The starting design is an 80-residue minibinder that lays two helices across a Barstar family protein from Cytophagales. Binding effects described here, like the structures, are model predictions, and experiments might show otherwise.

Target sequence: MNNLSICIPADFPEEFGVIKIDANKTKTLREFYEVMAEVFEFPDYFGFNLDSFDEMINDLSWIEDEKLAVYFENSESFLVNERNETKIITLLDMLDATCEDWKWMEEVDDELPKKSLLFGFSAGERIQDLLNKLS

Starting design: QILSEEQQEEAKELRQQNREDQKEFREELKVEFREILKELREENGGGPLSPSVLDEIRHFIIRELFDFRKELREELERFQ

Predicted starting complex, target first:
């Protein structure tokens, strides 16, 4: 399954815990960071910006779950109020890189702590167009 | 910021180059850390490393990856 995909919740591998997020609650980057901080229990020093998010989502040492899938319902609303599309594409590119880094970490050594992340979106032309711009 | 068509293409090319650079960096880092872990296990008599040592190594790897990604993102700031 791709790191970022347009899918339904049942498409995720059974061993993944699915976290559903209503994208109507993540129409801006600030709202996205607030929701992610709540969902992933980010520490109080989280800075609500891309660099701080990168540090948090690539650590997750405070989370016991090993396999997590984040699913955005109502994907037409995902970051819909962000006027700068480049910032949206930059975030999506970083999410993909995070998923790859976790896969790569497993390849380094069998004893290193394992995490797996996947991101999914409900079907829509807007999110399809955004994801196409990653390649 | 509203980018011209030329600037949009430049940003796309830079993102593509950055993805390739990340792949290369990951390969170099993998070789380096596999050797570090091998040496640590030899010092430990060939037995498994403790969870606290593995966690320290994990955080060091995460920091190296983060520093590299941040450097690459700074190159894209002129398009933001």
């Amino acid at each position: 399954m791709n790191n970022l995909s347009i899918c339904i919740p049942a498409d995720f591998p059974e061993e993944f815990g699915v976290i559903k997020i209503d994208a109507n609650k993540t129409k801006t980057l600030r709202e996205f960071y607030e929701v992610m901080a709540e969902v992933f229990e980010f520490p109080d020093y989280f800075g609500f910006n891309l660099d701080s998010f990168d540090e948090m989502i690539n650590d997750l040492s405070w989370i016991e779950d090993e396999k997590l899938a984040v699913y955005f319902e109502n994907s037409e609303s995902f970051l819909v109020n962000e006027r700068n599309e480049t910032k949206i594409i930059t975030l999506l590119d970083m999410l993909d890189a995070t998923c790859e880094d976790w896969k790569w970490m497993e390849e380094v050594d069998d004893e290193l702590p394992k995490k797996s992340l996947l991101f999914g979106f409900s079907a829509g032309e807007r999110i399809q167009d955004l994801l196409n711009k990653l390649s | 910021q509203i980018l011209s068509e030329e600037q949009q293409e430049e940003a796309k090319e830079l993102r593509q180059q950055n993805r390739e650079d990340q792949k290369e960096f990951r390969e170099e880092l993998k070789v380096e850390f596999r050797e570090i872990l091998k040496e640590l296990r030899e010092e430990n008599g060939g037995g498994p490393l403790s969870p606290s040592v593995l966690d320290e190594i994990r955080h060091f790897i995460i920091r190296e990856l983060f520093d590299f990604r941040k450097e690459l993102r700074e190159e894209l700031e002129r398009f933001q």

The target's surface is rich in acidic residues, which the binder meets largely with arginines and lysines. The first helix runs from target Ile89 and Asp93 to the loop bearing Asp109 and Glu111, while the second covers the target's stretch from Leu50 to Asp59. Both touch target Trp104.

## Variant 1: positions 19, 27 and 29

This variant has glutamine in place of Arg19, methionine in place of Glu27 and tyrosine in place of Leu29. Arg19 forms a salt bridge with target Asp93 and a hydrogen bond to the target's Leu134 backbone. Leu29 rests on target Trp104, which Glu27 only grazes.

The edits are predicted to be neutral and are not kept. Gln19 hydrogen-bonds to both of arginine's partners. Met27 and Tyr29 make little contact, but binder Phe33 now meets target Trp104, perhaps compensating.

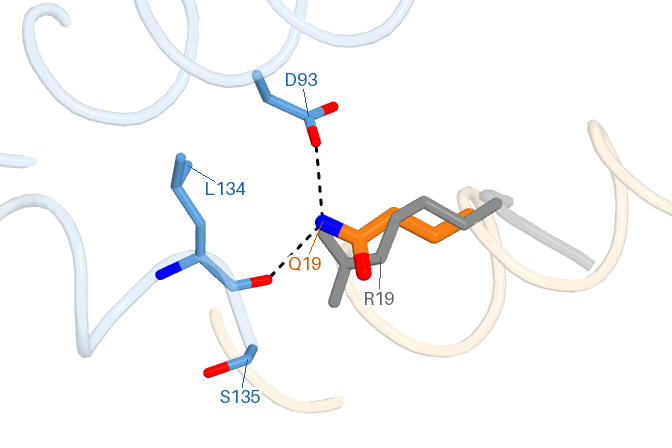
Glutamine (orange) in place of Arg19 (gray), with target Asp93, Leu134 and Ser135 (blue). The close-ups each come from a single predicted structure, whose polar contacts are dashed; the description keeps to bonds found in a majority of the models.

## Variant 2: positions 15 and 58

The edits are phenylalanine in place of Arg15 and histidine in place of Arg58. Arg15 lies against target Ile89, while Arg58 pairs with target Asp59 and leans on target Trp102 and Pro113.

The modelled interface improves, and this becomes the best design so far. Phe15 spreads over target Thr86, Ile89, Thr90 and Asp93. His58 gives up the salt bridge but adds contacts with the target's Met105 and Asn58 backbone. Rings may cover these partly nonpolar patches better than flexible arginines, though neither edit is tested alone.

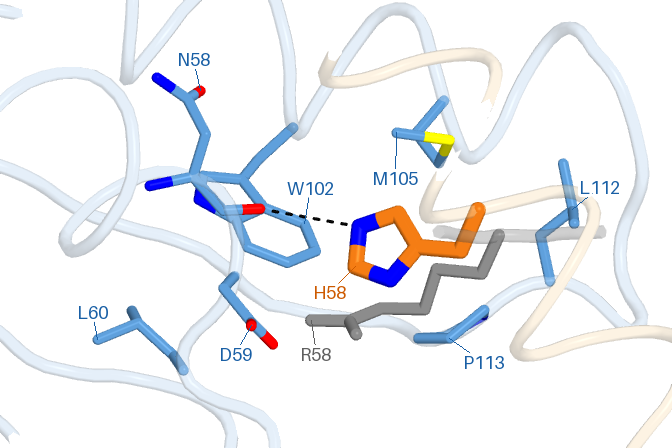
Histidine in place of Arg58, with target Asn58, Asp59, Trp102, Met105 and Pro113.

## Variant 3: positions 26 and 79

Aspartate goes in place of both Arg26 and Phe79. Arg26 forms a salt bridge with target Asp101 and contacts target Ala97 and Trp104. Phe79 sits against target Thr86.

The pair is predicted to be severely damaging and is dropped. Asp26 keeps only the contacts with target Trp104, Asp79 has no steady partner, and Phe15 loses much of its packing. Repulsion from the acidic surface probably compounds these losses.

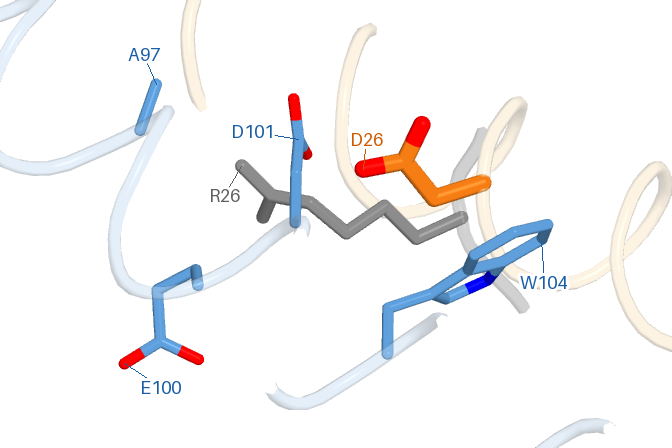
Aspartate in place of Arg26, with target Ala97, Glu100, Asp101 and Trp104.

## Variant 4: positions 22, 32 and 69

Here the binder has leucine in place of Gln22, lysine in place of Glu32 and glutamine in place of Arg69. Gln22 brushes target Asp93 and Ala97, Glu32 has no steady partner, and Arg69 forms salt bridges with target Asp54 and Asp101.

Together the edits are expected to enhance affinity, making this the best design so far. Gln69 hydrogen-bonds to target Asp101, Leu22 skims target Ala97, and Arg26 gains contact with target Glu100. Lys32 stays off the interface, though its charge may suit an acidic target. The contacts do not readily explain the gain.

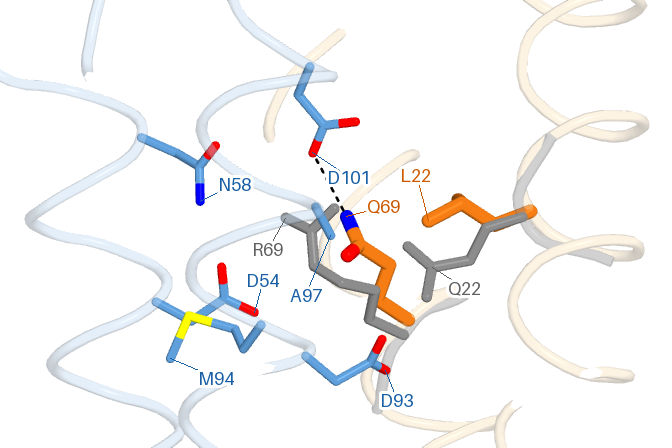
Glutamine in place of Arg69 and leucine in place of Gln22, with target Asp54, Asp93, Ala97 and Asp101.

## Variant 5: positions 38, 57 and 62

Alanine goes in place of Lys38, and valine in place of both Ile57 and Ile62. Lys38 makes no lasting contact, Ile57 meets target Leu112, and Ile62 meets target Asn58.

These edits are predicted to be tolerated, without gain, and are not kept. Val57 still reaches target Leu112, while Val62 only brushes target Asn58 and Met105. Both sites seem to have a methyl group to spare.

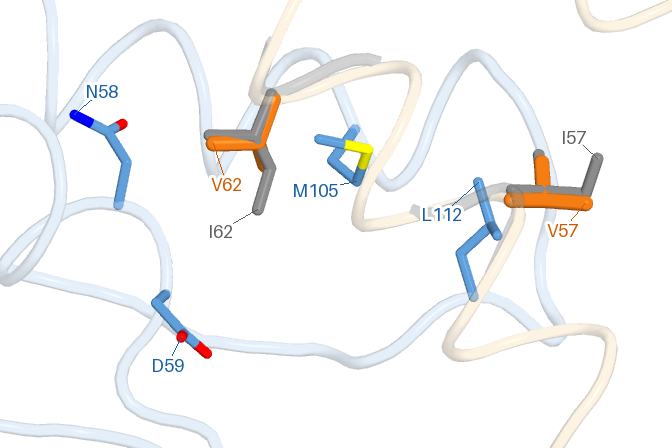
Valine in place of Ile62 and Ile57, with target Asn58, Asp59, Met105 and Leu112.

## Variant 6: positions 61 and 76

This variant has aspartate in place of Ile61 and glutamate in place of Leu76. Ile61 nestles against target Trp104 and Met105, and Leu76 lightly touches target Thr86 and Thr90.

The edits are predicted to be strongly deleterious and are discarded. No reliable binding arrangement emerges. Burying a carboxylate against a hydrophobic patch is a plausible cause, though Glu76 may contribute.

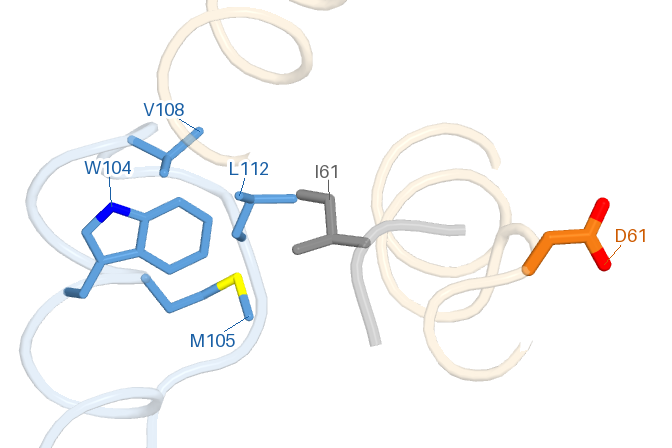
Aspartate in place of Ile61, overlaid on the earlier pose, with target Trp104, Met105, Val108 and Leu112.

## Variant 7: positions 33 and 34

The edits are tyrosine in place of Phe33 and glutamine in place of Arg34. Phe33 grazes target Val108, and Arg34 hydrogen-bonds to the target's Glu107 backbone.

Predicted affinity is essentially unchanged, so neither is kept. Tyr33 remains peripheral, while Gln34 bonds to the backbone of target Glu107 and Val108. Backbone carbonyls need a hydrogen-bond donor, and an uncharged one apparently serves.

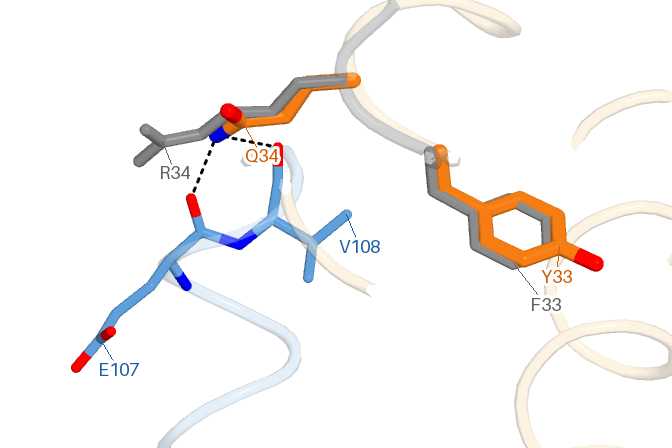
Glutamine in place of Arg34 and tyrosine in place of Phe33, with target Glu107 and Val108.

## Variant 8: positions 1 and 34

Glutamine in place of Arg34 now comes with serine in place of Gln1. Arg34 bonds to the target's Glu107 backbone, and Gln1 brushes target Asn84.

The modelled interface holds level, and the best design so far stands. Gln34 repeats its backbone bonds, supporting the previous reading, and Ser1 merely grazes target Arg83.

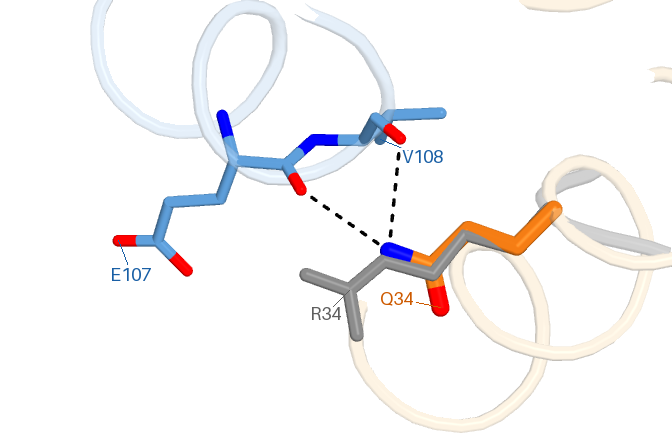
Glutamine in place of Arg34, with target Glu107 and Val108.

## Variant 9: positions 19 and 69

This variant has isoleucine in place of Arg19 and leucine in place of Gln69. Arg19 now pairs with target Asp93 and Asp96 and bonds to the target's Leu134 backbone. Gln69 hydrogen-bonds to target Asp101.

The pair is expected to reduce affinity sharply and is dropped. Neither new residue holds a contact, and Phe15 loses most of its packing. The likely reason is that hydrocarbon side chains cannot donate hydrogen bonds to the target's carboxylates.

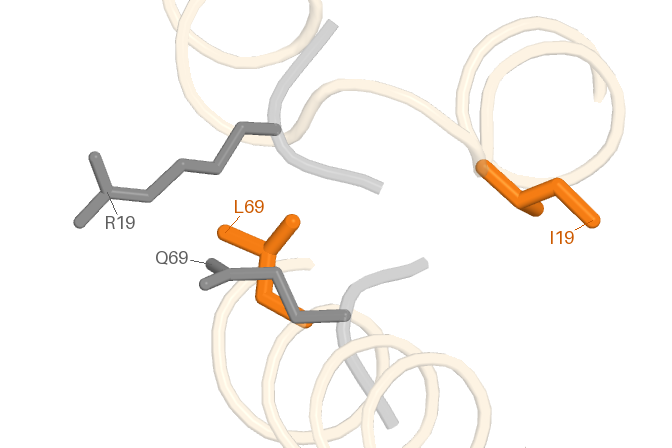
Isoleucine in place of Arg19 and leucine in place of Gln69, with the old binder overlaid on the new pose and no target residue near enough to draw.

## Variant 10: positions 48, 73 and 76

The binder takes histidine in place of Pro48, threonine in place of Arg73 and aspartate in place of Leu76. Arg73 forms salt bridges with target Asp51 and Asp54 and lies on target Thr90. Pro48 skims target Glu111, and Leu76 skims target Thr86 and Thr90.

Predicted to be highly damaging, this set is discarded. The binder has no dependable placement, possibly because it loses a positive charge and gains a negative one near the target's aspartates.

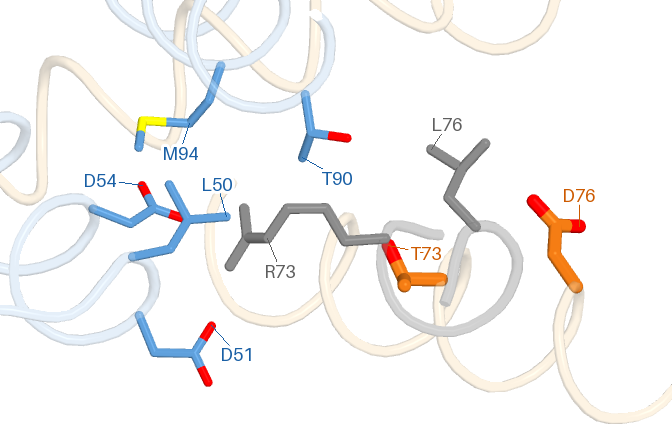
Threonine in place of Arg73 and aspartate in place of Leu76, overlaid on the earlier pose, with target Leu50, Asp51, Asp54, Thr90 and Met94.

## Variant 11: positions 37 and 73

The edits are proline in place of Leu37, which rests on target Asp109, and alanine in place of Arg73, the partner of target Asp51 and Asp54.

The modelled interface deteriorates greatly, and both are dropped. Ala73 reaches nothing, and binder Arg63, Phe66 and Gln69 also lose contacts. Arg73 may anchor this helix, but Pro37, while still touching target Asp109, could distort the other.

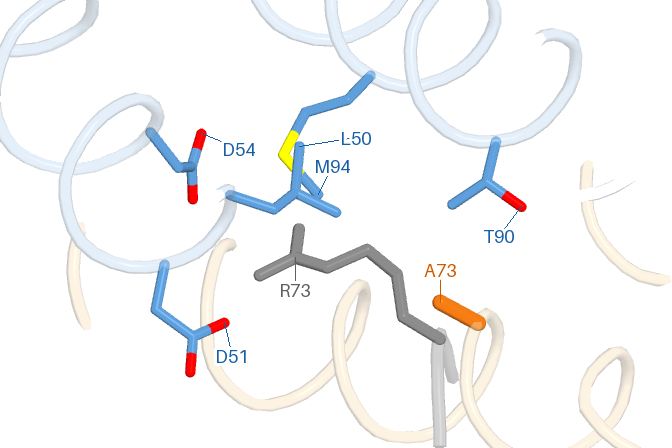
Alanine in place of Arg73, with target Leu50, Asp51, Asp54, Thr90 and Met94.

## Variant 12: positions 22 and 76

This variant has isoleucine in place of Leu22 and serine in place of Leu76. Leu22 lightly touches target Ala97, and Leu76 target Thr86 and Thr90.

The pair is predicted to be deleterious and is not kept. Ile22 loses contact, Ser76 brushes only target Thr90, and Arg26 leaves target Glu100. Such small changes explain little, though both replacements favor helices less than leucine does.

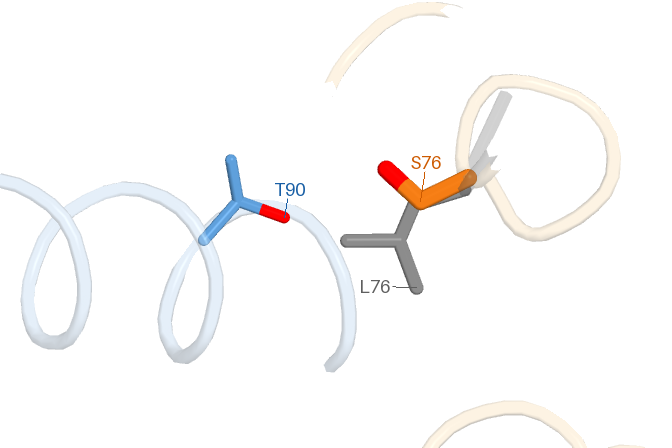
Serine in place of Leu76, with target Thr90.

## Variant 13: positions 41 and 61

Phenylalanine goes in place of Arg41, and valine in place of Ile61. Arg41 forms salt bridges with target Asp109 and Glu111, while Ile61 sits on target Trp104 and Met105.

The edits are expected to reduce affinity and are dropped. Val61 keeps both partners, whereas Phe41 finds none. The lost salt bridges are the likelier cause, although looser packing by valine could contribute.

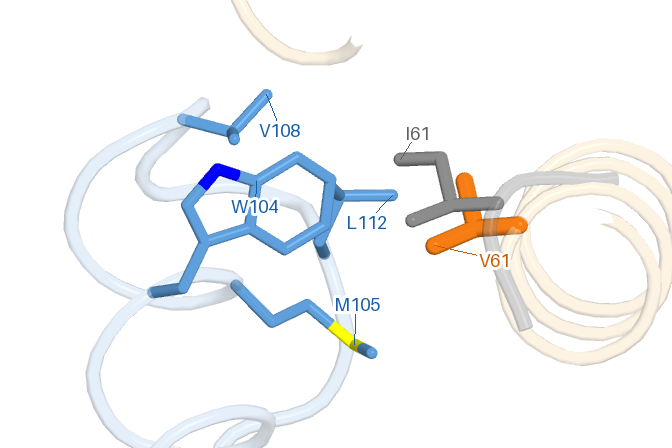
Valine in place of Ile61, with target Trp104, Met105, Val108 and Leu112.

## Variant 14: positions 1, 60 and 62

The edits are serine in place of Gln1, methionine in place of Phe60 and valine in place of Ile62. Gln1 grazes target Asn84, Phe60 has no steady partner, and Ile62 meets target Asn58.

The set is predicted to be neutral and is not carried forward. Ser1 and Val62 make only glancing contacts and Met60 none that lasts, suggesting that little depends on these exact side chains.

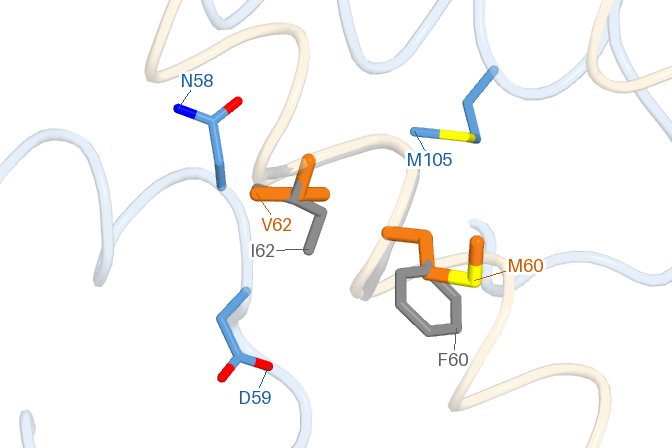
Valine in place of Ile62 and methionine in place of Phe60, with target Asn58, Asp59 and Met105.

## Variant 15: positions 57 and 61

This variant has valine in place of Ile57, which touches target Leu112, and arginine in place of Ile61, which touches target Trp104 and Met105.

A steep loss of affinity is predicted, and the variant is discarded. It settles into no trustworthy pose. Since Val57 is tolerated in variant 5, Arg61 is the probable cause: even on an acidic target, this hydrophobic spot seems unsuited to a bulky positive group.

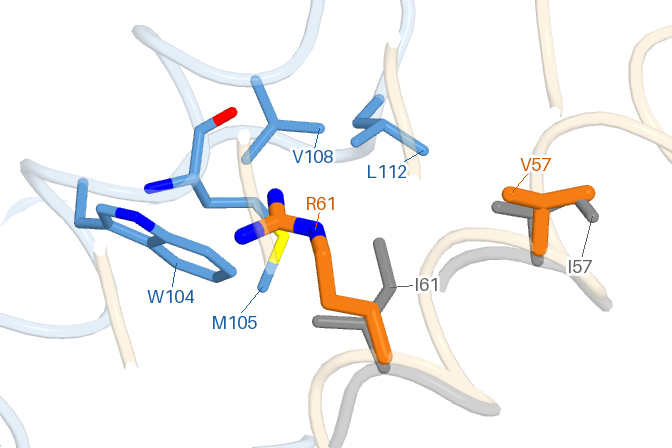
Arginine in place of Ile61 and valine in place of Ile57, overlaid on the earlier pose, with target Trp104, Met105, Val108 and Leu112.

## Variant 16: positions 19 and 54

The edits are glutamine in place of Arg19 and isoleucine in place of Leu54. Arg19 engages target Asp93, Asp96 and Leu134, and Leu54 lies against target Glu111.

Both are predicted to be tolerated, with no advantage, and are not kept. Gln19 retains hydrogen bonds to target Asp93 and Leu134, while Ile54 adds contact with target Leu112 as Ile57 loses it. Position 19 appears to need hydrogen bonding more than charge.

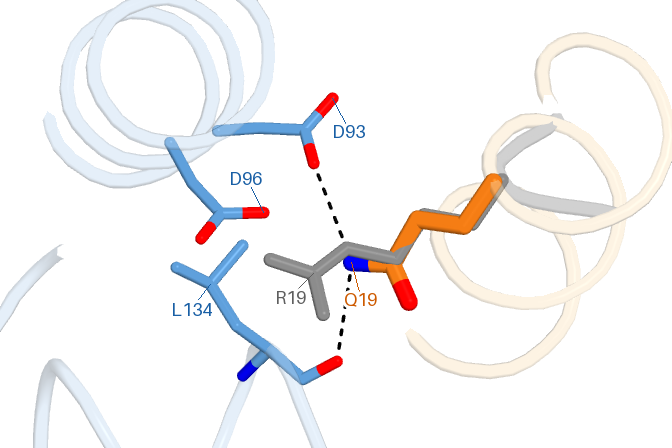
Glutamine in place of Arg19, with target Asp93, Asp96 and Leu134.

## Variant 17: positions 34 and 49

Tyrosine goes in place of Arg34, and lysine in place of Leu49. Arg34 bonds to the target's Glu107 backbone, and Leu49, in the binder's connecting loop, brushes target Glu111.

The modelled interface deteriorates, and the edits are dropped. Lys49 forms salt bridges with target Asp109 and Glu111, but Tyr34 only grazes target Val108. The new bridges, to acids that Arg41 already engages, may not repay the lost backbone bond.

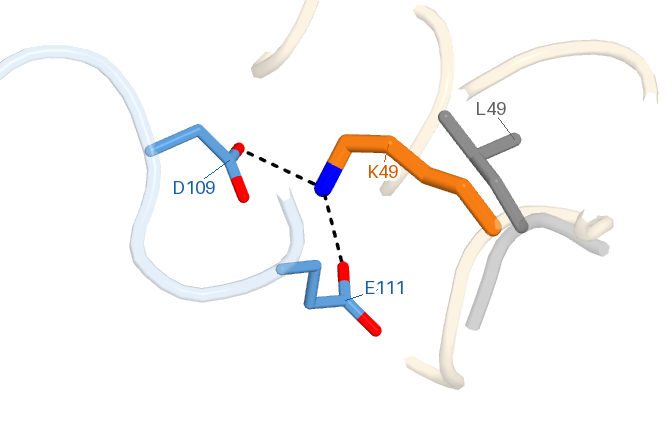
Lysine in place of Leu49, with target Asp109 and Glu111.

## The final design and the target's preferences

The overall best is variant 4, which carries Phe15, Leu22, Lys32, His58 and Gln69. It is expected to bind more strongly than the starting design, and its interface is modelled with confidence.

Final sequence: QILSEEQQEEAKELFQQNREDLKEFREELKVKFREILKELREENGGGPLSPSVLDEIHHFIIRELFDFQKELREELERFQ

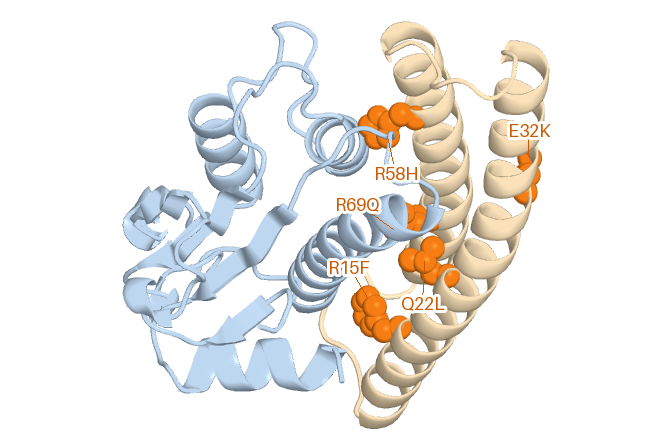
The final complex, with the target pale blue, the binder pale orange and side chains that differ from the start as orange spheres.

The predictions favor a hydrophobic center, with binder Ile61, Leu29 and Leu65 against target Trp104. Around it they favor arginine at binder positions 26, 41 and 73, facing target Asp101, Asp109 and Glu111, and Asp51 and Asp54, respectively. Binder positions 19, 34 and 69 appear to need a hydrogen-bond donor, and glutamine can serve. Rings at 15 and 58 are favored as a pair, covering the patches around target Ile89 and Trp102.

Because the edits come in groups, the cautions are inferences. The predictions disfavor either charge at binder position 61, new acids facing the target, hydrophobic replacements for the polar contacts, proline within a helix, and polar replacements for Leu76.